Editing a minibinder against a Mesorhizobium DUF4019 protein

The target is a DUF4019 domain-containing protein from Mesorhizobium.

Target sequence: MLRTLLALWLAAFVAVGAGWARTPTDIEKQALSATVEEFKAAFGANDMGHVFGMTSPKILDYIATSSGLTIDQLQTQMQAAWADVQKRVTVESFRMDLAAVRYLEREDGTPYAFLPTETVMSVDKDGHKQRFVAHSQTLALLEGSQWYLVRVDEPKQLTIVRKIYPEFEKVEFPQGTMEALD

Starting binder sequence: MSKEEEFILLLLSLLPPDGAAAIQAILFAYNGSGKIEVPDDFDEDSPDFIEDYAKVVAEDLEKAR

Here is the predicted structure of the unmutated complex.
Amino acid sequence: MLRTLLALWLAAFVAVGAGWARTPTDIEKQALSATVEEFKAAFGANDMGHVFGMTSPKILDYIATSSGLTIDQLQTQMQAAWADVQKRVTVESFRMDLAAVRYLEREDGTPYAFLPTETVMSVDKDGHKQRFVAHSQTLALLEGSQWYLVRVDEPKQLTIVRKIYPEFEKVEFPQGTMEALD
Amino acid sequence: MSKEEEFILLLLSLLPPDGAAAIQAILFAYNGSGKIEVPDDFDEDSPDFIEDYAKVVAEDLEKAR
């Protein structure tokens, strides 16, 4: 079953034409825009099961397998943990800037992208509410016809990404920043 | 904190863009940097990498409580 699906994917690549450099098609660009809007809608509705499902399934499989969990168990526990984090943190806004998207090419010609990302948050610490803005990059990975979204601005986040996608060993990921707001 | 909770806090810090930002905001409020404090001898090639990193994240967040 899984091998049959893999063979179908390999046949599709041969049918497209060997040796051609791939850039994002208009359909692929529109799919990324739809993915960004889908993420924003799911996040705004606090539908974290949907949000977590937009993370790379290869990364989720790696982490679930490493931890002895099924994907369903992993996602259930992530939703519970998010509810606990939200007792201390409110995300006031979250924006992935499609107008500033940077498309790049993987070794096999598949596009990937960096989306400049801004997150405004408030944290309750010792009765004080502090507001912060984070500027970061969201990595968009195209796997098959589906885009997936991953944050990549910390070295240990990259360690997992690079174990699964070894070609990213040579890719530099922009460092994120966080600043307090008054 | 249970191993399941430690692991899930790791995933929030690594995976969804909104979850990672939330974890960093807590750490920024606590330590002024928003960075997870990783020991100098941390072994990224360990077969226990995920579990070991989960402990690091959990310790940093416990200090922020």

All structures and binding changes here are computational predictions, not measurements.

The first mutant carries D18S and is predicted to bind more tightly than the start. The starting design has no reliable placement on the target, whereas Ser18, in the binder's second helix, now rests against target Phe43. Losing a charge beside an aromatic ring might help, but there are no earlier contacts to compare. This mutant becomes the baseline.

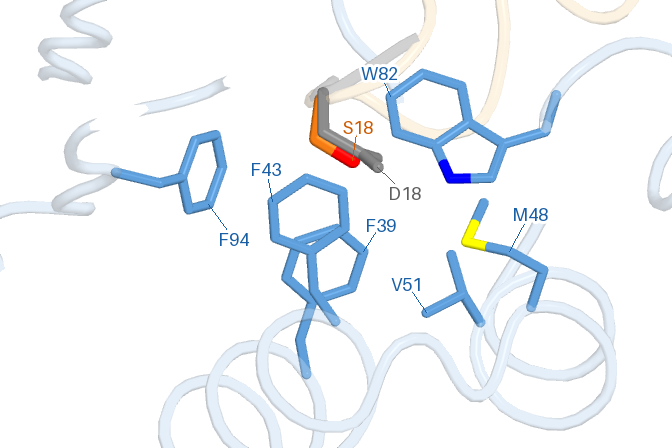
D18S near target Phe43, with the old side chain gray, the new one orange and target residues blue. In every panel, a dashed line is a polar contact in that particular model; a bond that most other predictions lack is treated as absent in the text.

With P16Y/A64Q, predicted affinity falls sharply. In the baseline, binder loop residue Pro16 grazes target Phe39, Val51 and Thr55, and the backbone of binder Ala64 hydrogen-bonds to target Arg88. The mutant cannot be placed reliably. Tyrosine may be too bulky for the loop, though neither edit is tested alone.

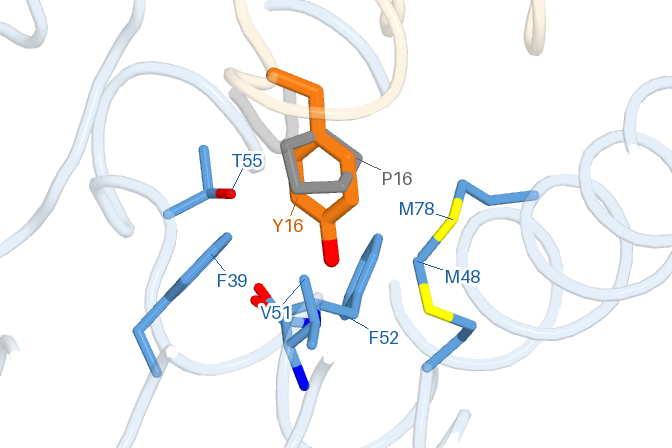
P16Y beside target Phe39, Val51 and Thr55.

E4M/L14T/A21W is expected to reduce affinity. Beforehand, binder Glu4 touches target Leu69, binder Leu14 meets target Gln157 and Ile160, and binder Ala21 lies against target Thr119 and Met121. Afterward, the binding arrangement is uncertain. Tryptophan could crowd the target's strands, or threonine could give up useful nonpolar surface.

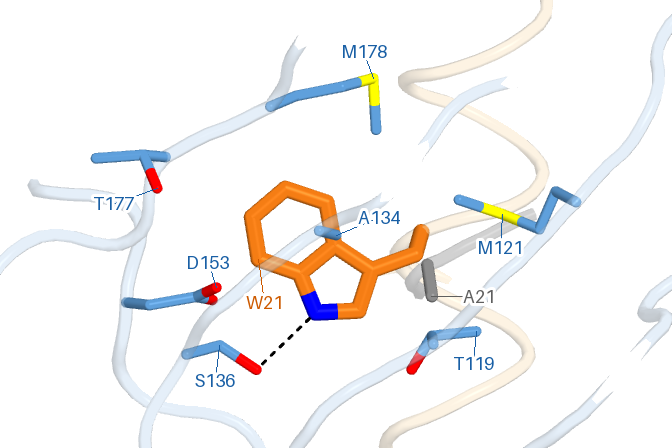
A21W beside target Thr119 and Met121.

F28N/Y53V makes the modelled interaction much weaker. It removes two binder rings: Phe28, which lies on target Phe132, Met178 and Ala180, and Tyr53, which meets target Lys156 and Ile160. No dependable complex emerges, perhaps because the smaller replacements cannot cover these patches.

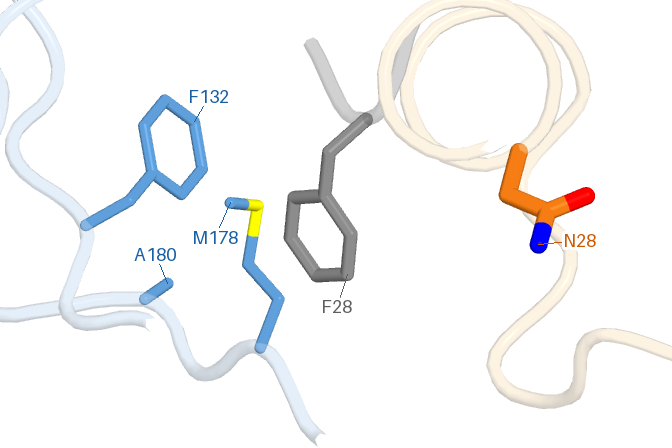
F28N, overlaid on the baseline's pose, near target Phe132, Met178 and Ala180.

A20S/A25K is predicted to bind far more weakly. In the baseline's second helix, Ala20 sits against target Arg151 and Ala25 against target Met121. The mutant has no convincing placement, suggesting that a larger, polar side chain is unwelcome at one or both sites.

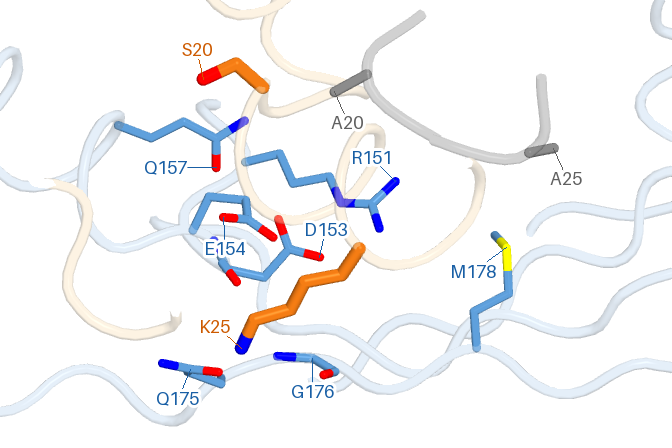
A20S/A25K, overlaid on the baseline's pose, near target Arg151, Asp153 and Met178.

The modelled interface deteriorates with I26L. Either side chain in the binder's second helix touches target Arg88 and Val89, while first-helix contacts rearrange, with binder Phe7 leaving target Ser66. Isoleucine's branching may fit better, but the local contacts do not explain the difference. The baseline still carries only D18S.

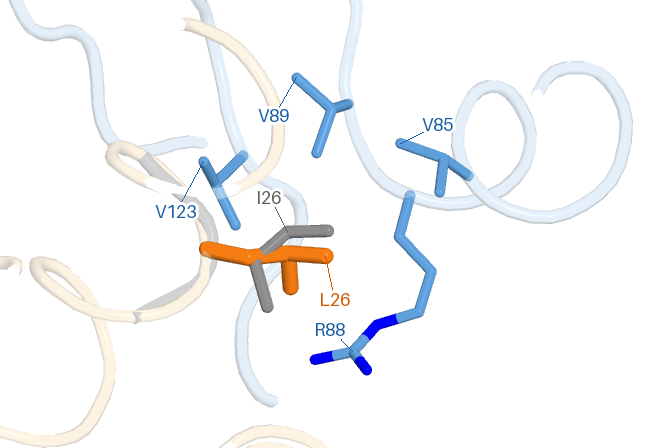
I26L beside target Arg88 and Val89.

Predicted affinity rises with L15M/L61Y. In the binder's loop, Leu15 touches target Thr55, whereas Met15 reaches target Val51 and Met78, nonpolar partners that plausibly suit its flexible chain. In the binder's third helix, Leu61 has no lasting contact, but Tyr61 hydrogen-bonds to target Asp84 and leans on Val85. The backbone of binder Pro17 also gains a hydrogen bond to target Arg151. Either edit could be responsible, and both join the baseline.

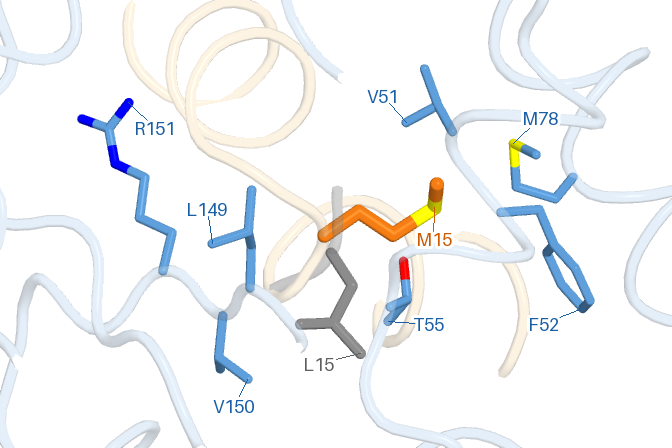
L15M among target Val51, Thr55 and Met78.

The modelled interaction gets weaker with P17W/A25M/F28L. Binder Pro17 nestles among target Phe39, Phe94, Met96, Thr117 and Thr138. Tryptophan keeps both phenylalanines but shifts toward target Met48 and Trp82, losing the backbone bond to Arg151. Binder Met25 covers more of the target's strands than alanine does, while binder Leu28 loses target Ala180. The added bulk may unseat the loop, and the edits are dropped.

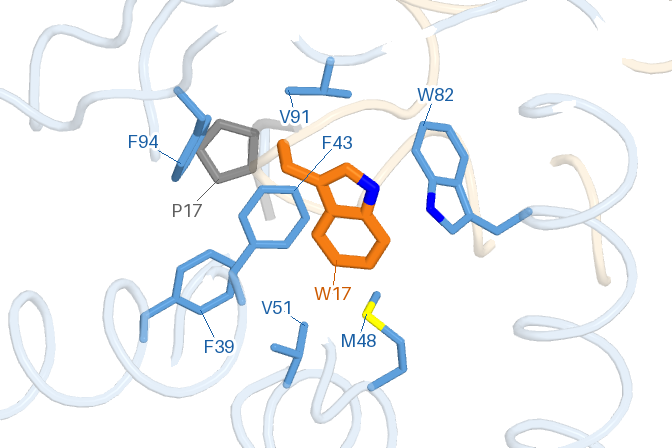
P17W among target Phe39, Met48, Trp82 and Phe94.

F7L/P16G is expected to enhance affinity greatly. In the binder's first helix, Leu7 keeps phenylalanine's contacts with target Ser66 and Ser67 but loses Ile63. Binder Pro16 presses on target Phe39 and Leu149, which glycine only brushes. Meanwhile, binder Met15 gains target Phe52 and Thr55, and binder Lys3 hydrogen-bonds to the backbone of target Ser66. Glycine's flexibility or leucine's smaller size may let neighbors settle closer. Both edits are carried forward.

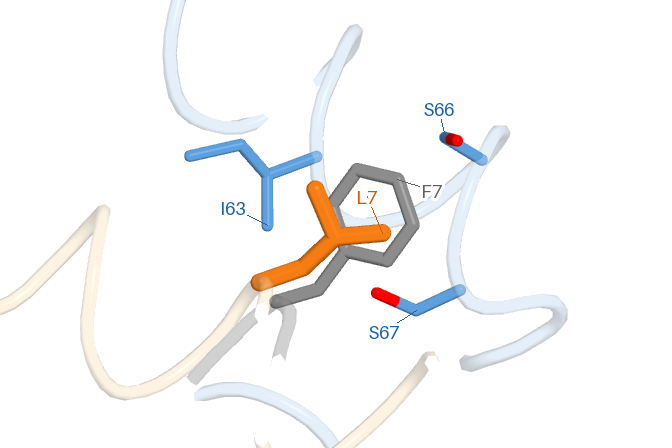
F7L beside target Ile63, Ser66 and Ser67.

I8V/S18D/D60S leaves predicted affinity essentially unchanged. Binder Val8 retains isoleucine's contacts with target Gln77 and Met78, and binder position 60 has no steady partner either way. Binder Asp18 adds target Phe39 and Phe94 to serine's Phe43 contact, but binder Tyr53 loses its hydrogen bond to target Glu154. Gains and losses may cancel, and the baseline stands.

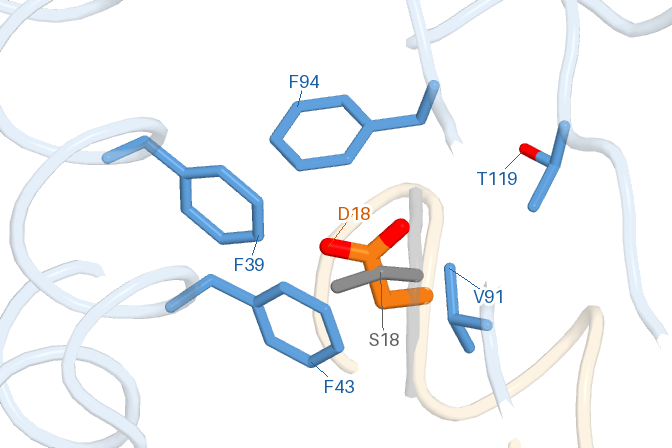
S18D near target Phe39, Phe43 and Phe94.

With S18D/I50V, the modelled interface deteriorates severely. Binder Asp18 keeps target Phe43 and adds Phe94. In the binder's third helix, Ile50 spans target Tyr62, Ile160, Lys163 and Ile164, while valine reaches only Tyr62. Binder Glu51 also loses its hydrogen bond to that tyrosine. Since the previous mutant tolerates S18D, the shortened side chain at 50 is the likelier cause.

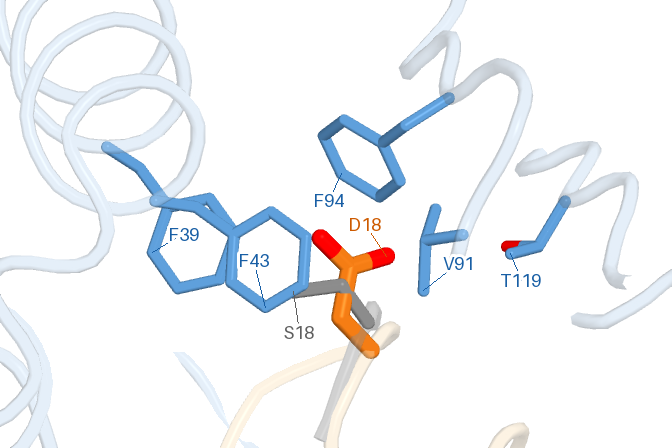
S18D beside target Phe43 and Phe94.

Predicted affinity falls steeply for L12V/Y53T. Binder Leu12, in the first helix, contacts target Met78, Ala81 and Trp82, but valine retains only Ala81. Binder Thr53 still touches target Lys156 but lacks tyrosine's hydrogen bond to Glu154. Both replacements seem too short, and neither is kept.

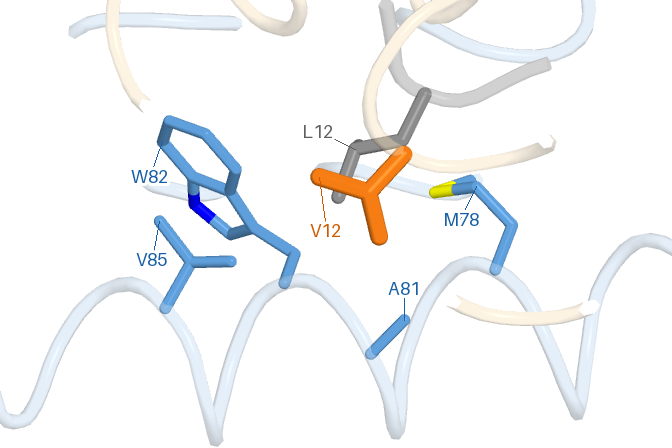
L12V facing target Met78, Ala81 and Trp82.

I8V/S18D/A20G is predicted to bind more tightly. Binder Val8 keeps target Gln77 and Met78, binder Asp18 adds target Phe39 and Val91, and binder Gly20 only skims target Arg151, where alanine sits snugly. Elsewhere, binder Glu4 gains a hydrogen bond to target Gln77, and binder Ala25 reaches target Met178. Comparison with I8V/S18D/D60S suggests that glycine helps the second helix settle, although retaining binder Asp60 could also matter. All three edits enter the baseline, so serine at 18 is evidently dispensable here.

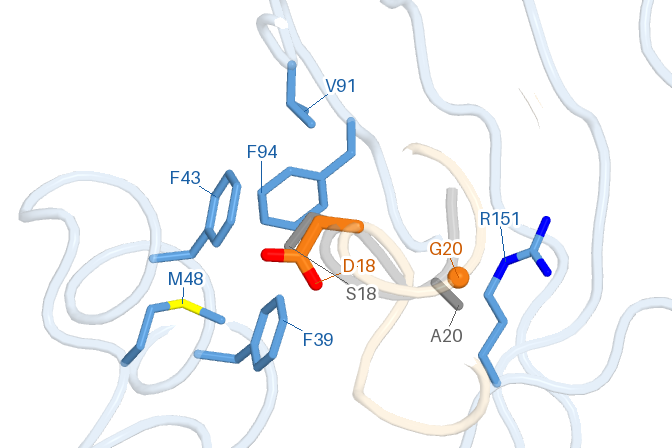
S18D/A20G near target Phe39, Phe43, Val91 and Arg151.

L7Q/L12M is expected to reduce affinity substantially. Both binder positions keep their partners, with Gln7 adding a hydrogen bond to target Ser66 and Met12 reaching target Val85, so local contacts do not explain the result. Binder Glu4 loses its bond to target Gln77 and binder Leu14 leaves target Val150, hinting at a displaced first helix.

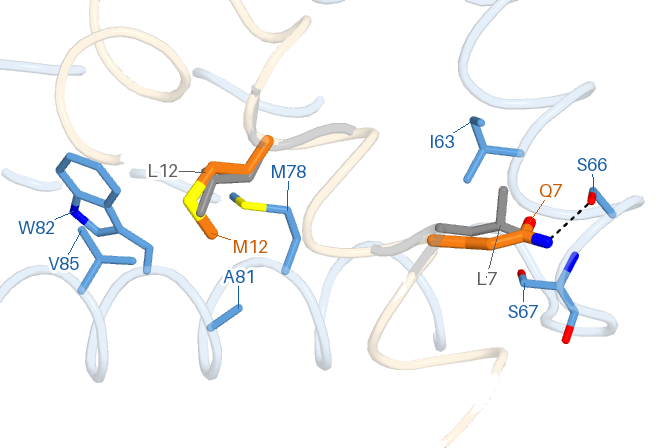
L7Q/L12M near target Ser66, Met78, Trp82 and Val85.

V8L weakens the modelled interaction. Binder Leu8 adds target Ala81 to valine's Gln77 and Met78 contacts, but binder Leu12 loses target Trp82, and binder Glu51 loses a hydrogen bond to target Ser66. Valine and isoleucine both appear acceptable here, so branching next to the backbone may fit best. The baseline keeps valine.

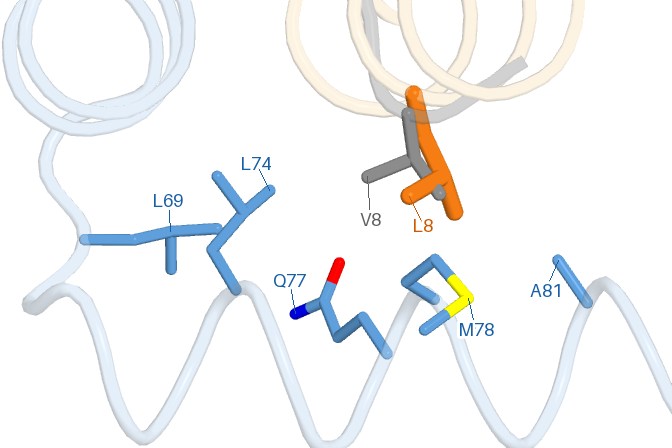
V8L beside target Gln77, Met78 and Ala81.

The best design carries F7L/I8V/L15M/P16G/A20G/L61Y, with binder position 18 back to aspartate, and is predicted to bind far more tightly than the start.

Final sequence: MSKEEELVLLLLSLMGPDGGAAIQAILFAYNGSGKIEVPDDFDEDSPDFIEDYAKVVAEDYEKAR

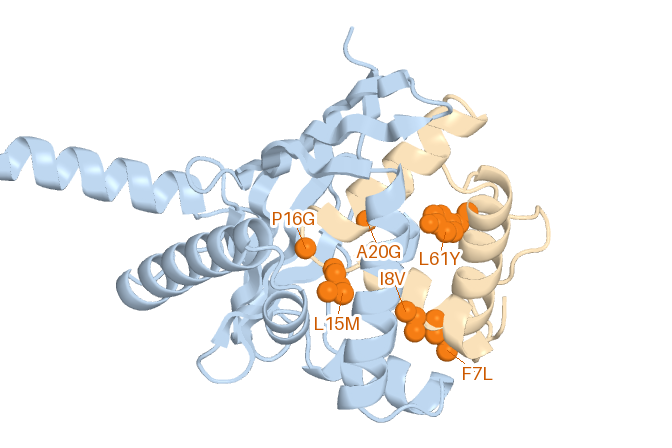
The final complex, with the target pale blue, the binder pale orange and side chains that differ from the start as orange spheres.

The predictions favor closely fitted nonpolar side chains on the binder: Leu12 and Met15 around target Met78, Ile26 against target Val89, Phe28 on target Phe132 and Met178, and Ile50 across target Tyr62 and Ile160. They also favor binder Leu7 beside target Ser66, binder Val8 beside target Gln77, and tyrosines at binder positions 53 and 61, reaching target Glu154 and Val85 respectively.

Around the binder's first loop and second helix, they favor compact residues: Gly16, Pro17, Gly20, Ala21 and Ala25. They disfavor adding bulk there, shortening binder residues 12, 28, 50 or 53, and placing leucine at 8 or 26. Only those leucine warnings rest on single edits, while the other preferences are inferred from edits made together.